Client: The target is a DUF3617 domain-containing protein from Sphingomonas. What is its binding site like?

Target sequence: MRVTIALALLVLAACNKQPDLKLKNATAEEVAAKAKAAGAGEMRPDPGQWQVMTSMKLLDVAGVPEAAAAQMKRAMARTTTNMQCLTPEDVQKPNLFAGPENSRCKYDDFNMKGGKIKATMHCPGQAGGEMAMTLDGAYTPKSYRVLATMDMQMPNASQKMKMTMESIGTRIGECPAKAAAVR

Starting nanobody: QVQLQESGGGLVQPGGSLRLSCAASGFTADFEMDNWVRQAPGEGREWVSSIISDSSSAYYADSVKGRFTIARDNVKNTLYLLMDSLKSDDTAVYYCARLEFYGGMPFYPSFSWGQGTQVTVSS

Co-folded model of the target and the binder:
């Protein structure tokens, strides 16, 4: 009991290093730069072996025959689990958590506080399509959970899709020795 | 970031056949949905066909059912559209498009289009 309280206080002290970041109308590059400048090194995952579980659902699809829509919903209701080794070099990459630096997406709102991320963004498509996304996530150096809700409109077509994707990552140990050699 | 490049278009007589290819390069995604979309002169884009990487299930617009076949080679990361019994109404620029989902924090969906390949069906 008393030892557990001391461990909890250590965890709270570590959380004091997590940056607060609020941006509006920002590109992915601006979010990445501001997060780096704010000392968001605590956002980087610890190197090691990670287990990543991804769950996806197609909530709605329009612009296709009803039977095809029903089949797509069943086919896209999937959960996968993958193992991934993150090296010290991998976790230093600037876009690992803030998004790809060449993204055409723009954050309407990006809020990072106390180990949580909440964001909304829009992504114009290359051929006139659009995607809107809401992100809700939580993270530590050894774990994360992110839920994305996405609305996508295909360009110049009646096809629209609404989807969710949940990603849960957990560090489970050190990387296998063979994975390091392959790199 | 996925780059898509179509090929295999050309001029063909009615009743003829063509095979379109779409080569993809980039990261391995957790989920992919591949699409063929076409645009005839002076018209909007029309959805033609879709395939989901994990299910191999294929979906077709009514206008092409029975004549077109979508296929995917996961080893080569290449999407195909086999077009048989071509009609003049099939004349269009054909685009491949890929919707990808990458797991991680934060999550990053990607939606990419190719440059298009011209298919012309005329006598």
């Amino acid at each position: 009991m008393r030892v557990t309280i001391a461990l909890a206080l250590l965890v709270l002290a570590a959380c004091n290093k997590q940056p607060d970041l609020k941006l509006k109308n920002a590109t992915a590059e601006e979010v990445a730069a501001k997060a780096k400048a704010a000392g968001a090194g605590e956002m980087r995952p610890d190197p090691g072996q990670w287990q990543v579980m991804t769950s996806m659902k197609l909530l709605d699809v329009a612009g296709v025959p009803e039977a095809a829509a029903a089949q797509m919903k069943r086919a896209m209701a999937r959960t996968t689990t993958n193992m991934q080794c993150l090296t010290p070099e991998d976790v230093q990459k600037p876009n690992l958590f803030a998004g790809p630096e060449n993204s055409r997406c723009k954050y309407d709102d990006f809020n990072m506080k106390g180990g949580k991320i909440k964001a909304t963004m829009h992504c114009p498509g290359q051929a006139g399509g659009e995607m809107a996304m809401t992100l809700d996530g939580a993270y530590t150096p050894k774990s994360y959970r992110v839920l994305a809700t996405m609305d996508m409109q295909m360009p110049n077509a009646s096809q629209k899709m609404k989807m969710t994707m949940e990603s849960i990552g957990t560090r489970i140990g050190e990387c296998p020795a063979k994975a390091a050699a392959v790199r | 970031q996925v780059q898509l490049q179509e090929s295999g278009g050309g001029l063909v007589q009615p009743g003829g056949s063509l095979r379109l290819s779409c080569a993809a390069s980039g990261f391995t995604a957790d989920f992919e949905m591949d699409n063929w979309v076409r645009q005839a002169p002076g018209e909007g884009r029309e959805w033609v066909s879709s395939i989901i990487s994990d299910s191999s299930s294929a979906y077709y617009a009514d206008s092409v059912k029975g004549r077109f076949t979508i296929a995917r080679d996961n080893v080569k990361n290449t999407l195909y559209l086999l077009m048989d019994s071509l009609k003049s109404d099939d004349t269009a620029v054909y685009y491949c498009a890929r919707l990808e989902f990458y797991g991680g924090m934060p999550f990053y969906p990607s939606f990419s289009w190719g440059q298009g390949t011209q298919v012309t069906v005329s006598s």

Consultant: It is a hydrophobic, methionine-rich surface of strands, helices and loops. All structures and binding outcomes here are computed predictions, not measurements. Numbering is sequential along each chain, without an antibody scheme. Each variant mutates the parent, the best binder so far.

Client: What about I to L at position 52, in CDR2, with L to R at position 99, in CDR3?

Consultant: Predicted affinity falls sharply. I52 originally meets target M76, and L99 target M152. Burying a charge may be costly, but the variant cannot be placed reliably, and neither mutation is isolated.

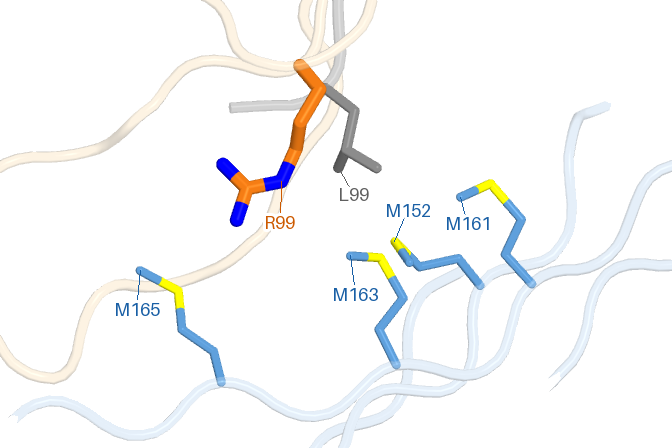
L to R at position 99, overlaid on the parent's pose near target M152 and M161, with the old side chain gray, the new orange and target residues blue. The close-ups each come from a single predicted structure, whose polar contacts are dashed; the discussion ignores those that don't recur across predictions.

Client: And G to P at position 103, in CDR3?

Consultant: Predicted binding is reduced. Glycine grazes target T54, Y144, M165 and S167. Proline may strain the loop, though its placement is uncertain.

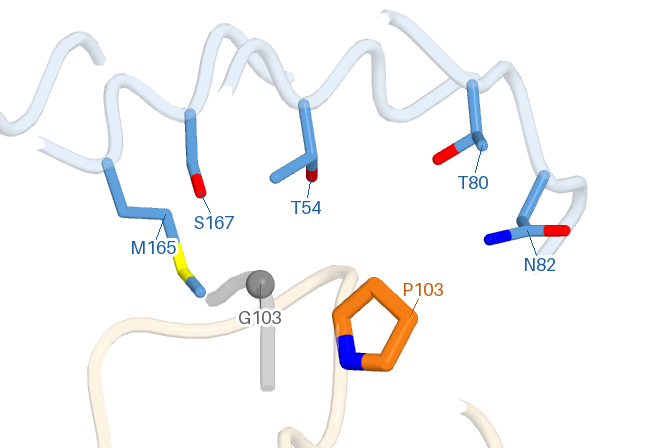
G to P at position 103, near target T54 and S167.

Client: M to L at position 33, in CDR1, with F to P at position 107, in CDR3?

Consultant: Predicted binding is improved, making this the parent. The binder shifts, and L33 keeps target M161 but leaves M72. F107 lay against target M133, L135, A148, M150 and M165; P107 meets V146, M165 and S167. Proline may favorably shape the loop, but either mutation could be responsible.

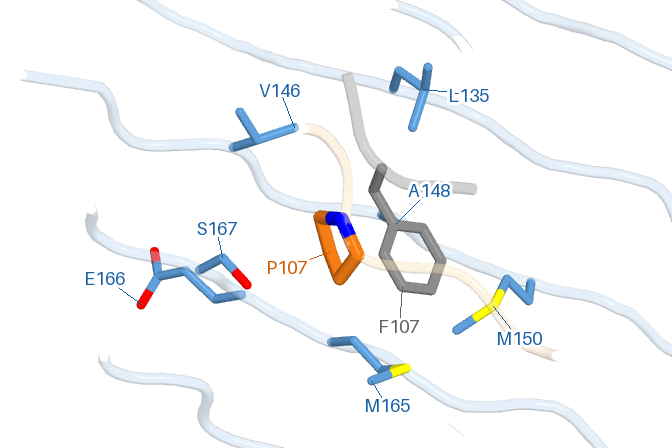
F to P at position 107, near target V146 and M165.

Client: F to I at position 27, in CDR1, with P to A at position 107?

Consultant: The pair is predicted to be damaging. The binder moves, position 27 loses target R183, and alanine only brushes target S167, giving up proline's packing.

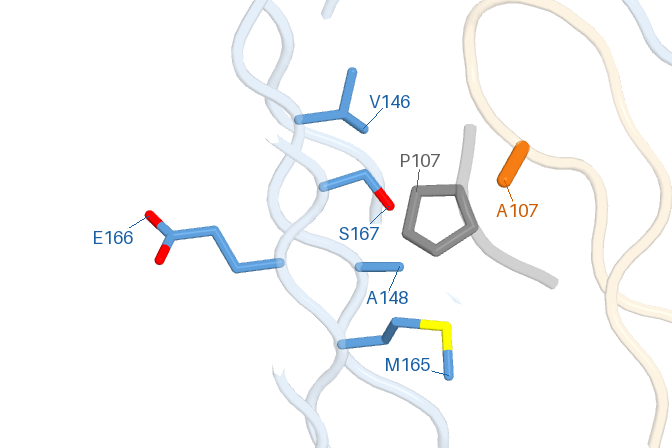
P to A at position 107, near target M165 and S167.

Client: What does L to I at position 99 do?

Consultant: Predicted affinity rises, and the mutation is kept. Leucine touched target M152, M154 and M161; isoleucine retains only M154. Its branching may fit better, but the contacts alone do not explain the gain.

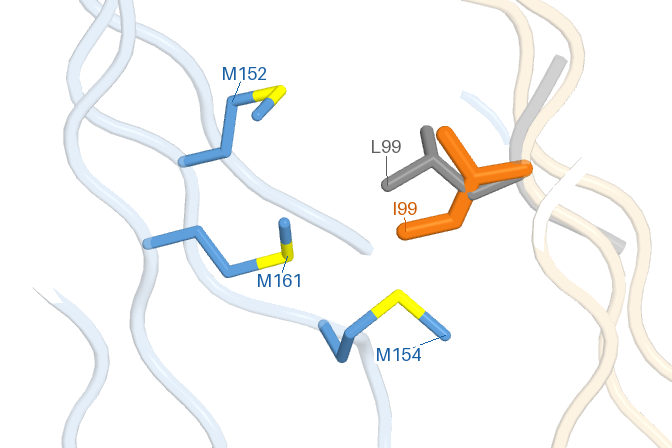
L to I at position 99, near target M152, M154 and M161.

Client: F to I at position 31, in CDR1, with P to A at position 109, in CDR3?

Consultant: Predicted binding is essentially unchanged, so the parent stays. I31 keeps target M56 and R78, trading M76 for T80. A109 only skims target M131, M150 and M152, where proline packed. Smaller nonpolar residues seem acceptable here.

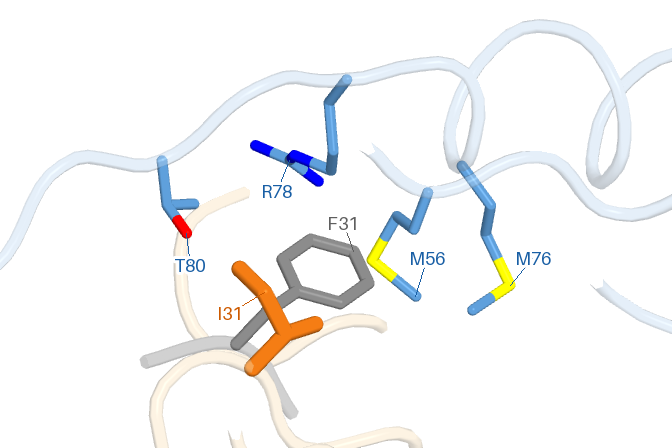
F to I at position 31, near target M56 and R78.

Client: D to R at position 30, in CDR1?

Consultant: This is predicted to be severely damaging. Aspartate's hydrogen bond to target N82 disappears, arginine finds no lasting partner, and the binder shifts. The short acidic side chain probably helps anchor it.

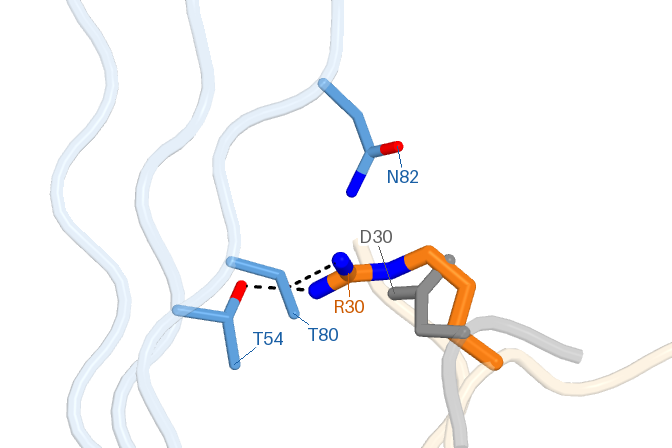
D to R at position 30, near target T80 and N82.

Client: F to I at position 31 with P to N at position 107?

Consultant: Predicted affinity falls steeply. I31 trades target M76 and R78 for T80, while N107 retains none of proline's contacts. Since I31 appeared in a tolerated pair, polar asparagine is the likelier cause.

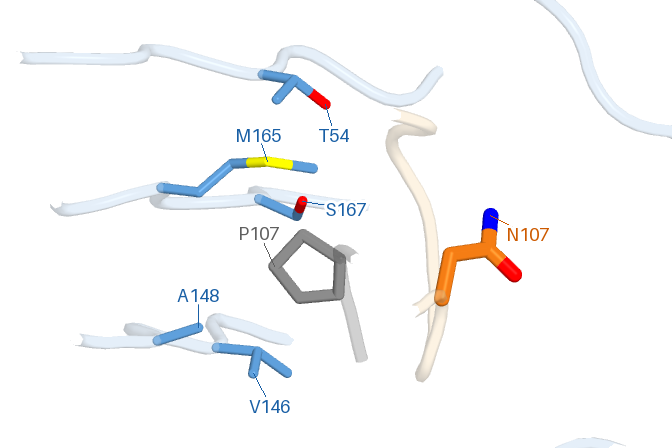
P to N at position 107, near target V146 and A148.

Client: How about M to I at position 105, in CDR3?

Consultant: Predicted binding is reduced. Isoleucine keeps target F97, Y139 and Y144 but loses P45 and L96, suggesting that this pocket needs methionine's flexible reach.

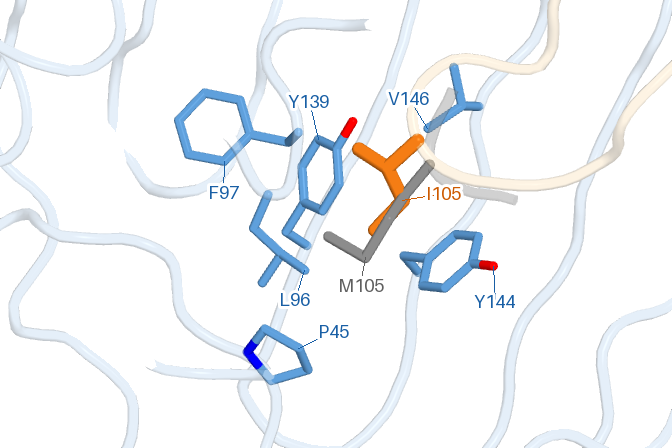
M to I at position 105, near target P45, L96 and F97.

Client: L to M at position 33 with P to F at position 107?

Consultant: Restoring both starting residues greatly reduces predicted binding. M33 swaps target M76 for M72. F107 keeps proline's partners, but binder G103 loses its backbone hydrogen bond to target Q84, and binder P106 leaves target L135. Loop shape may matter more than bulk.

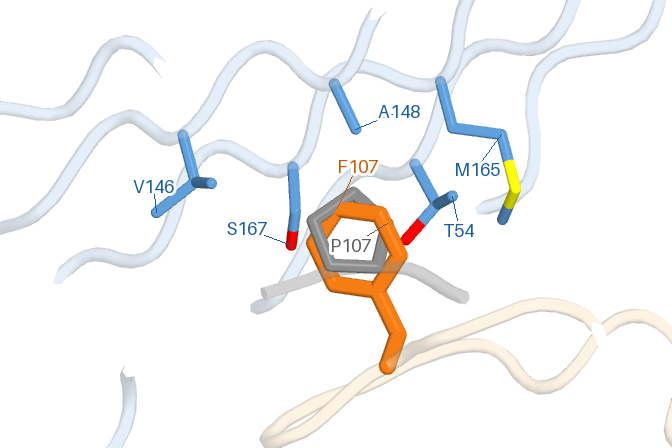
P to F at position 107, near target V146 and M165.

Client: L to Y at position 33 with P to K at position 107?

Consultant: Predicted affinity falls. Tyrosine keeps leucine's partners and adds a hydrogen bond to target Q159. Lysine leaves proline's largely nonpolar patch, perhaps because of its charge, and merely grazes target A98.

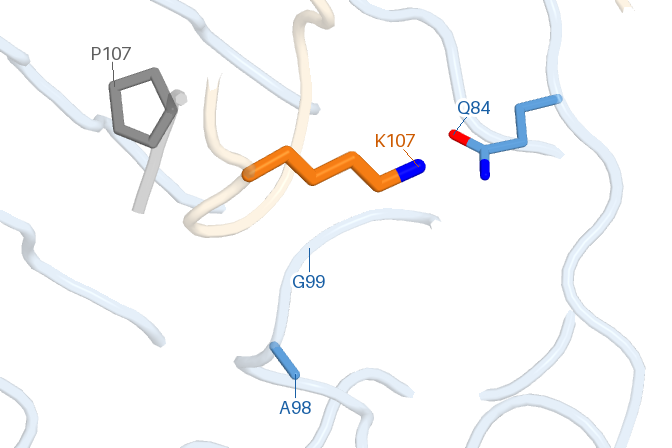
P to K at position 107, with the parent overlaid on the new pose, near target Q84 and A98.

Client: And P to T at position 107 alone?

Consultant: It is predicted to be damaging. Threonine keeps target M165 and hydrogen-bonds to S167, but loses V146 and A148 as the binder shifts. This isolates proline's value, plausibly its rigid ring.

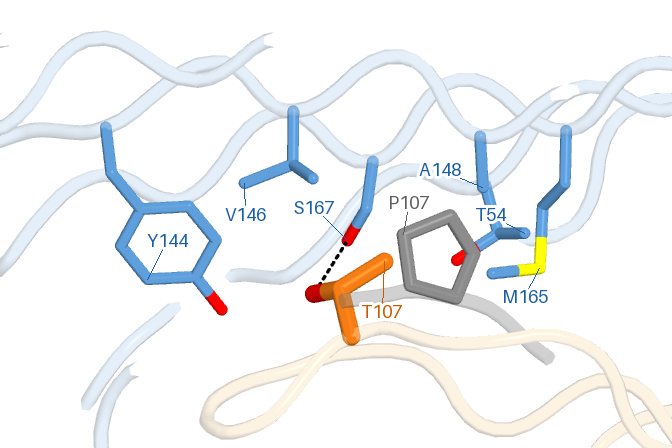
P to T at position 107, near target M165 and S167.

Client: F to L at position 111, in CDR3?

Consultant: It is predicted to be tolerated, but is not carried forward. Leucine keeps target M154 and releases M152, which binder I99 picks up, possibly compensating.

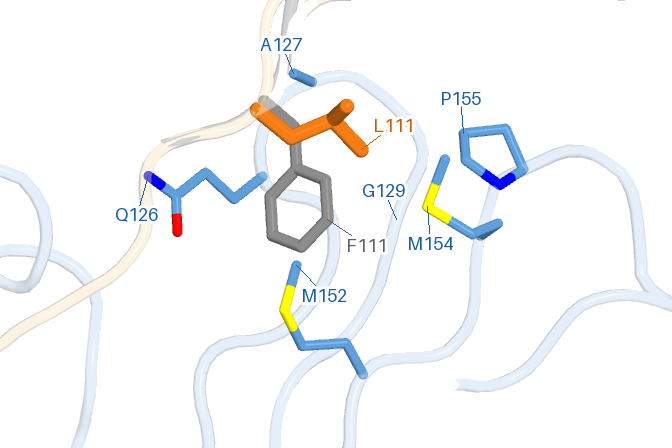
F to L at position 111, near target M152 and M154.

Client: S to F at position 50, in CDR2?

Consultant: This is predicted to be advantageous and becomes the parent. Serine hardly reached target Q159, whereas phenylalanine rests against Q71 and M72 on a target helix, probably filling spare room. Binder S57 also gains a hydrogen bond to target Q71.

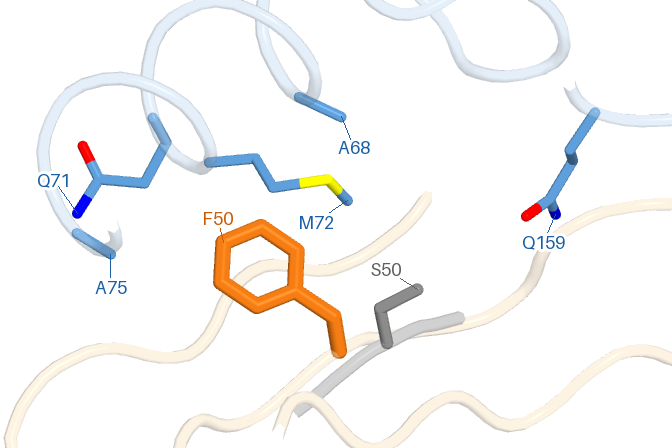
S to F at position 50, near target Q71 and M72.

Client: F to R at position 31 with M to I at position 105?

Consultant: Predicted binding is greatly reduced. R31 loses target M76 and brings positive charge beside target R78, while I105 again gives up target P45 and L96.

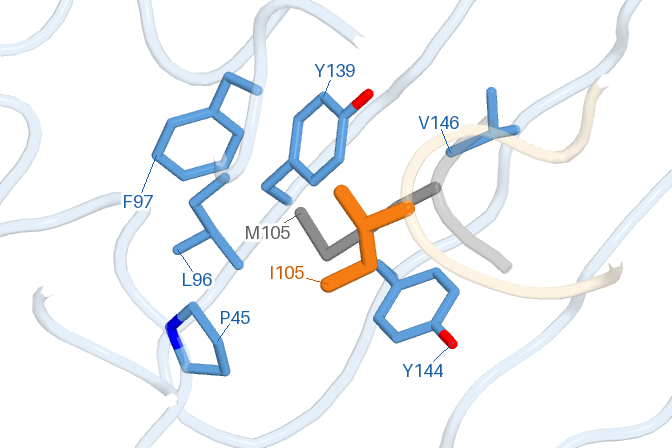
M to I at position 105, near target P45, L96 and Y144.

Client: F to R at position 31 by itself?

Consultant: Predicted affinity falls, though less than with the pair. Arginine hydrogen-bonds to the backbone of target A75, but lost packing on target M76 and repulsion from R78 likely outweigh that.

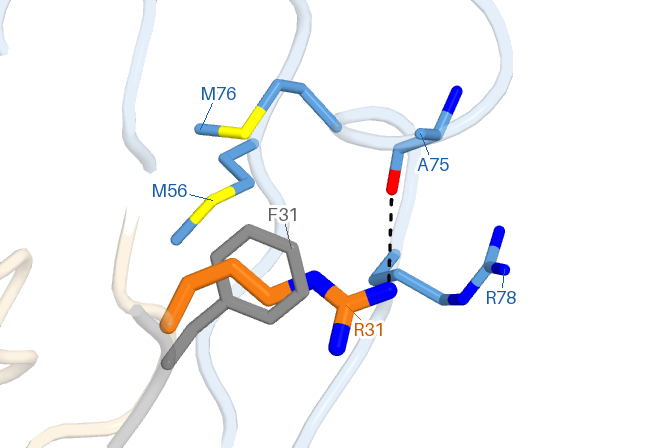
F to R at position 31, near target A75 and R78.

Client: P to N at position 106, in CDR3?

Consultant: Predicted binding is reduced. Asparagine hydrogen-bonds to the target backbone at L96 and A98 but loses proline's contacts with target F97 and L135. Those bonds apparently cannot replace the ring's packing or stiffness.

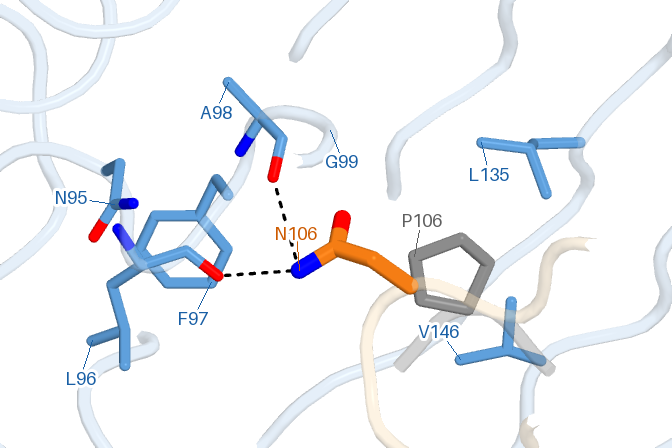
P to N at position 106, near target L96, F97 and A98.

Client: Which design is best overall?

Consultant: It combines M to L at position 33, S to F at position 50, L to I at position 99 and F to P at position 107. Predicted binding is greatly improved over the start, and the interface is confidently modelled.

Final sequence: QVQLQESGGGLVQPGGSLRLSCAASGFTADFELDNWVRQAPGEGREWVSFIISDSSSAYYADSVKGRFTIARDNVKNTLYLLMDSLKSDDTAVYYCARIEFYGGMPPYPSFSWGQGTQVTVSS

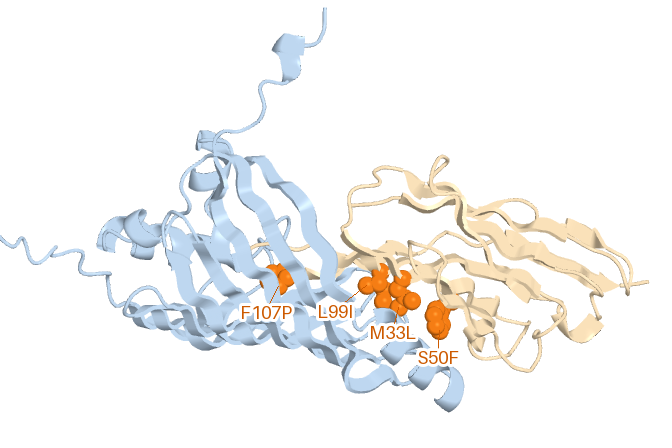
The final complex, with the target pale blue, the binder pale orange and side chains that differ from the start as orange spheres.

Client: What does this target want from a binder?

Consultant: The predictions favor well-fitted hydrophobic side chains. In CDR3, that means flexible M105 against the target's aromatic residues, prolines at 106 and 107, and I99 among the target's methionines, where binder F101 also packs, though it is never varied. Elsewhere they favor aromatic F50 against the target helix, a nonpolar residue at 31, and D30 hydrogen-bonding to target N82. Binder L33 belongs to this design, but its own contribution is not isolated. Positions 109 and 111 appear to accept smaller nonpolar residues.

They disfavor arginine at 30 or 31, and possibly at 99, proline at 103, and shorter, branched isoleucine at 105. They also disfavor polar replacements for the prolines at 106 and 107, even ones that add hydrogen bonds.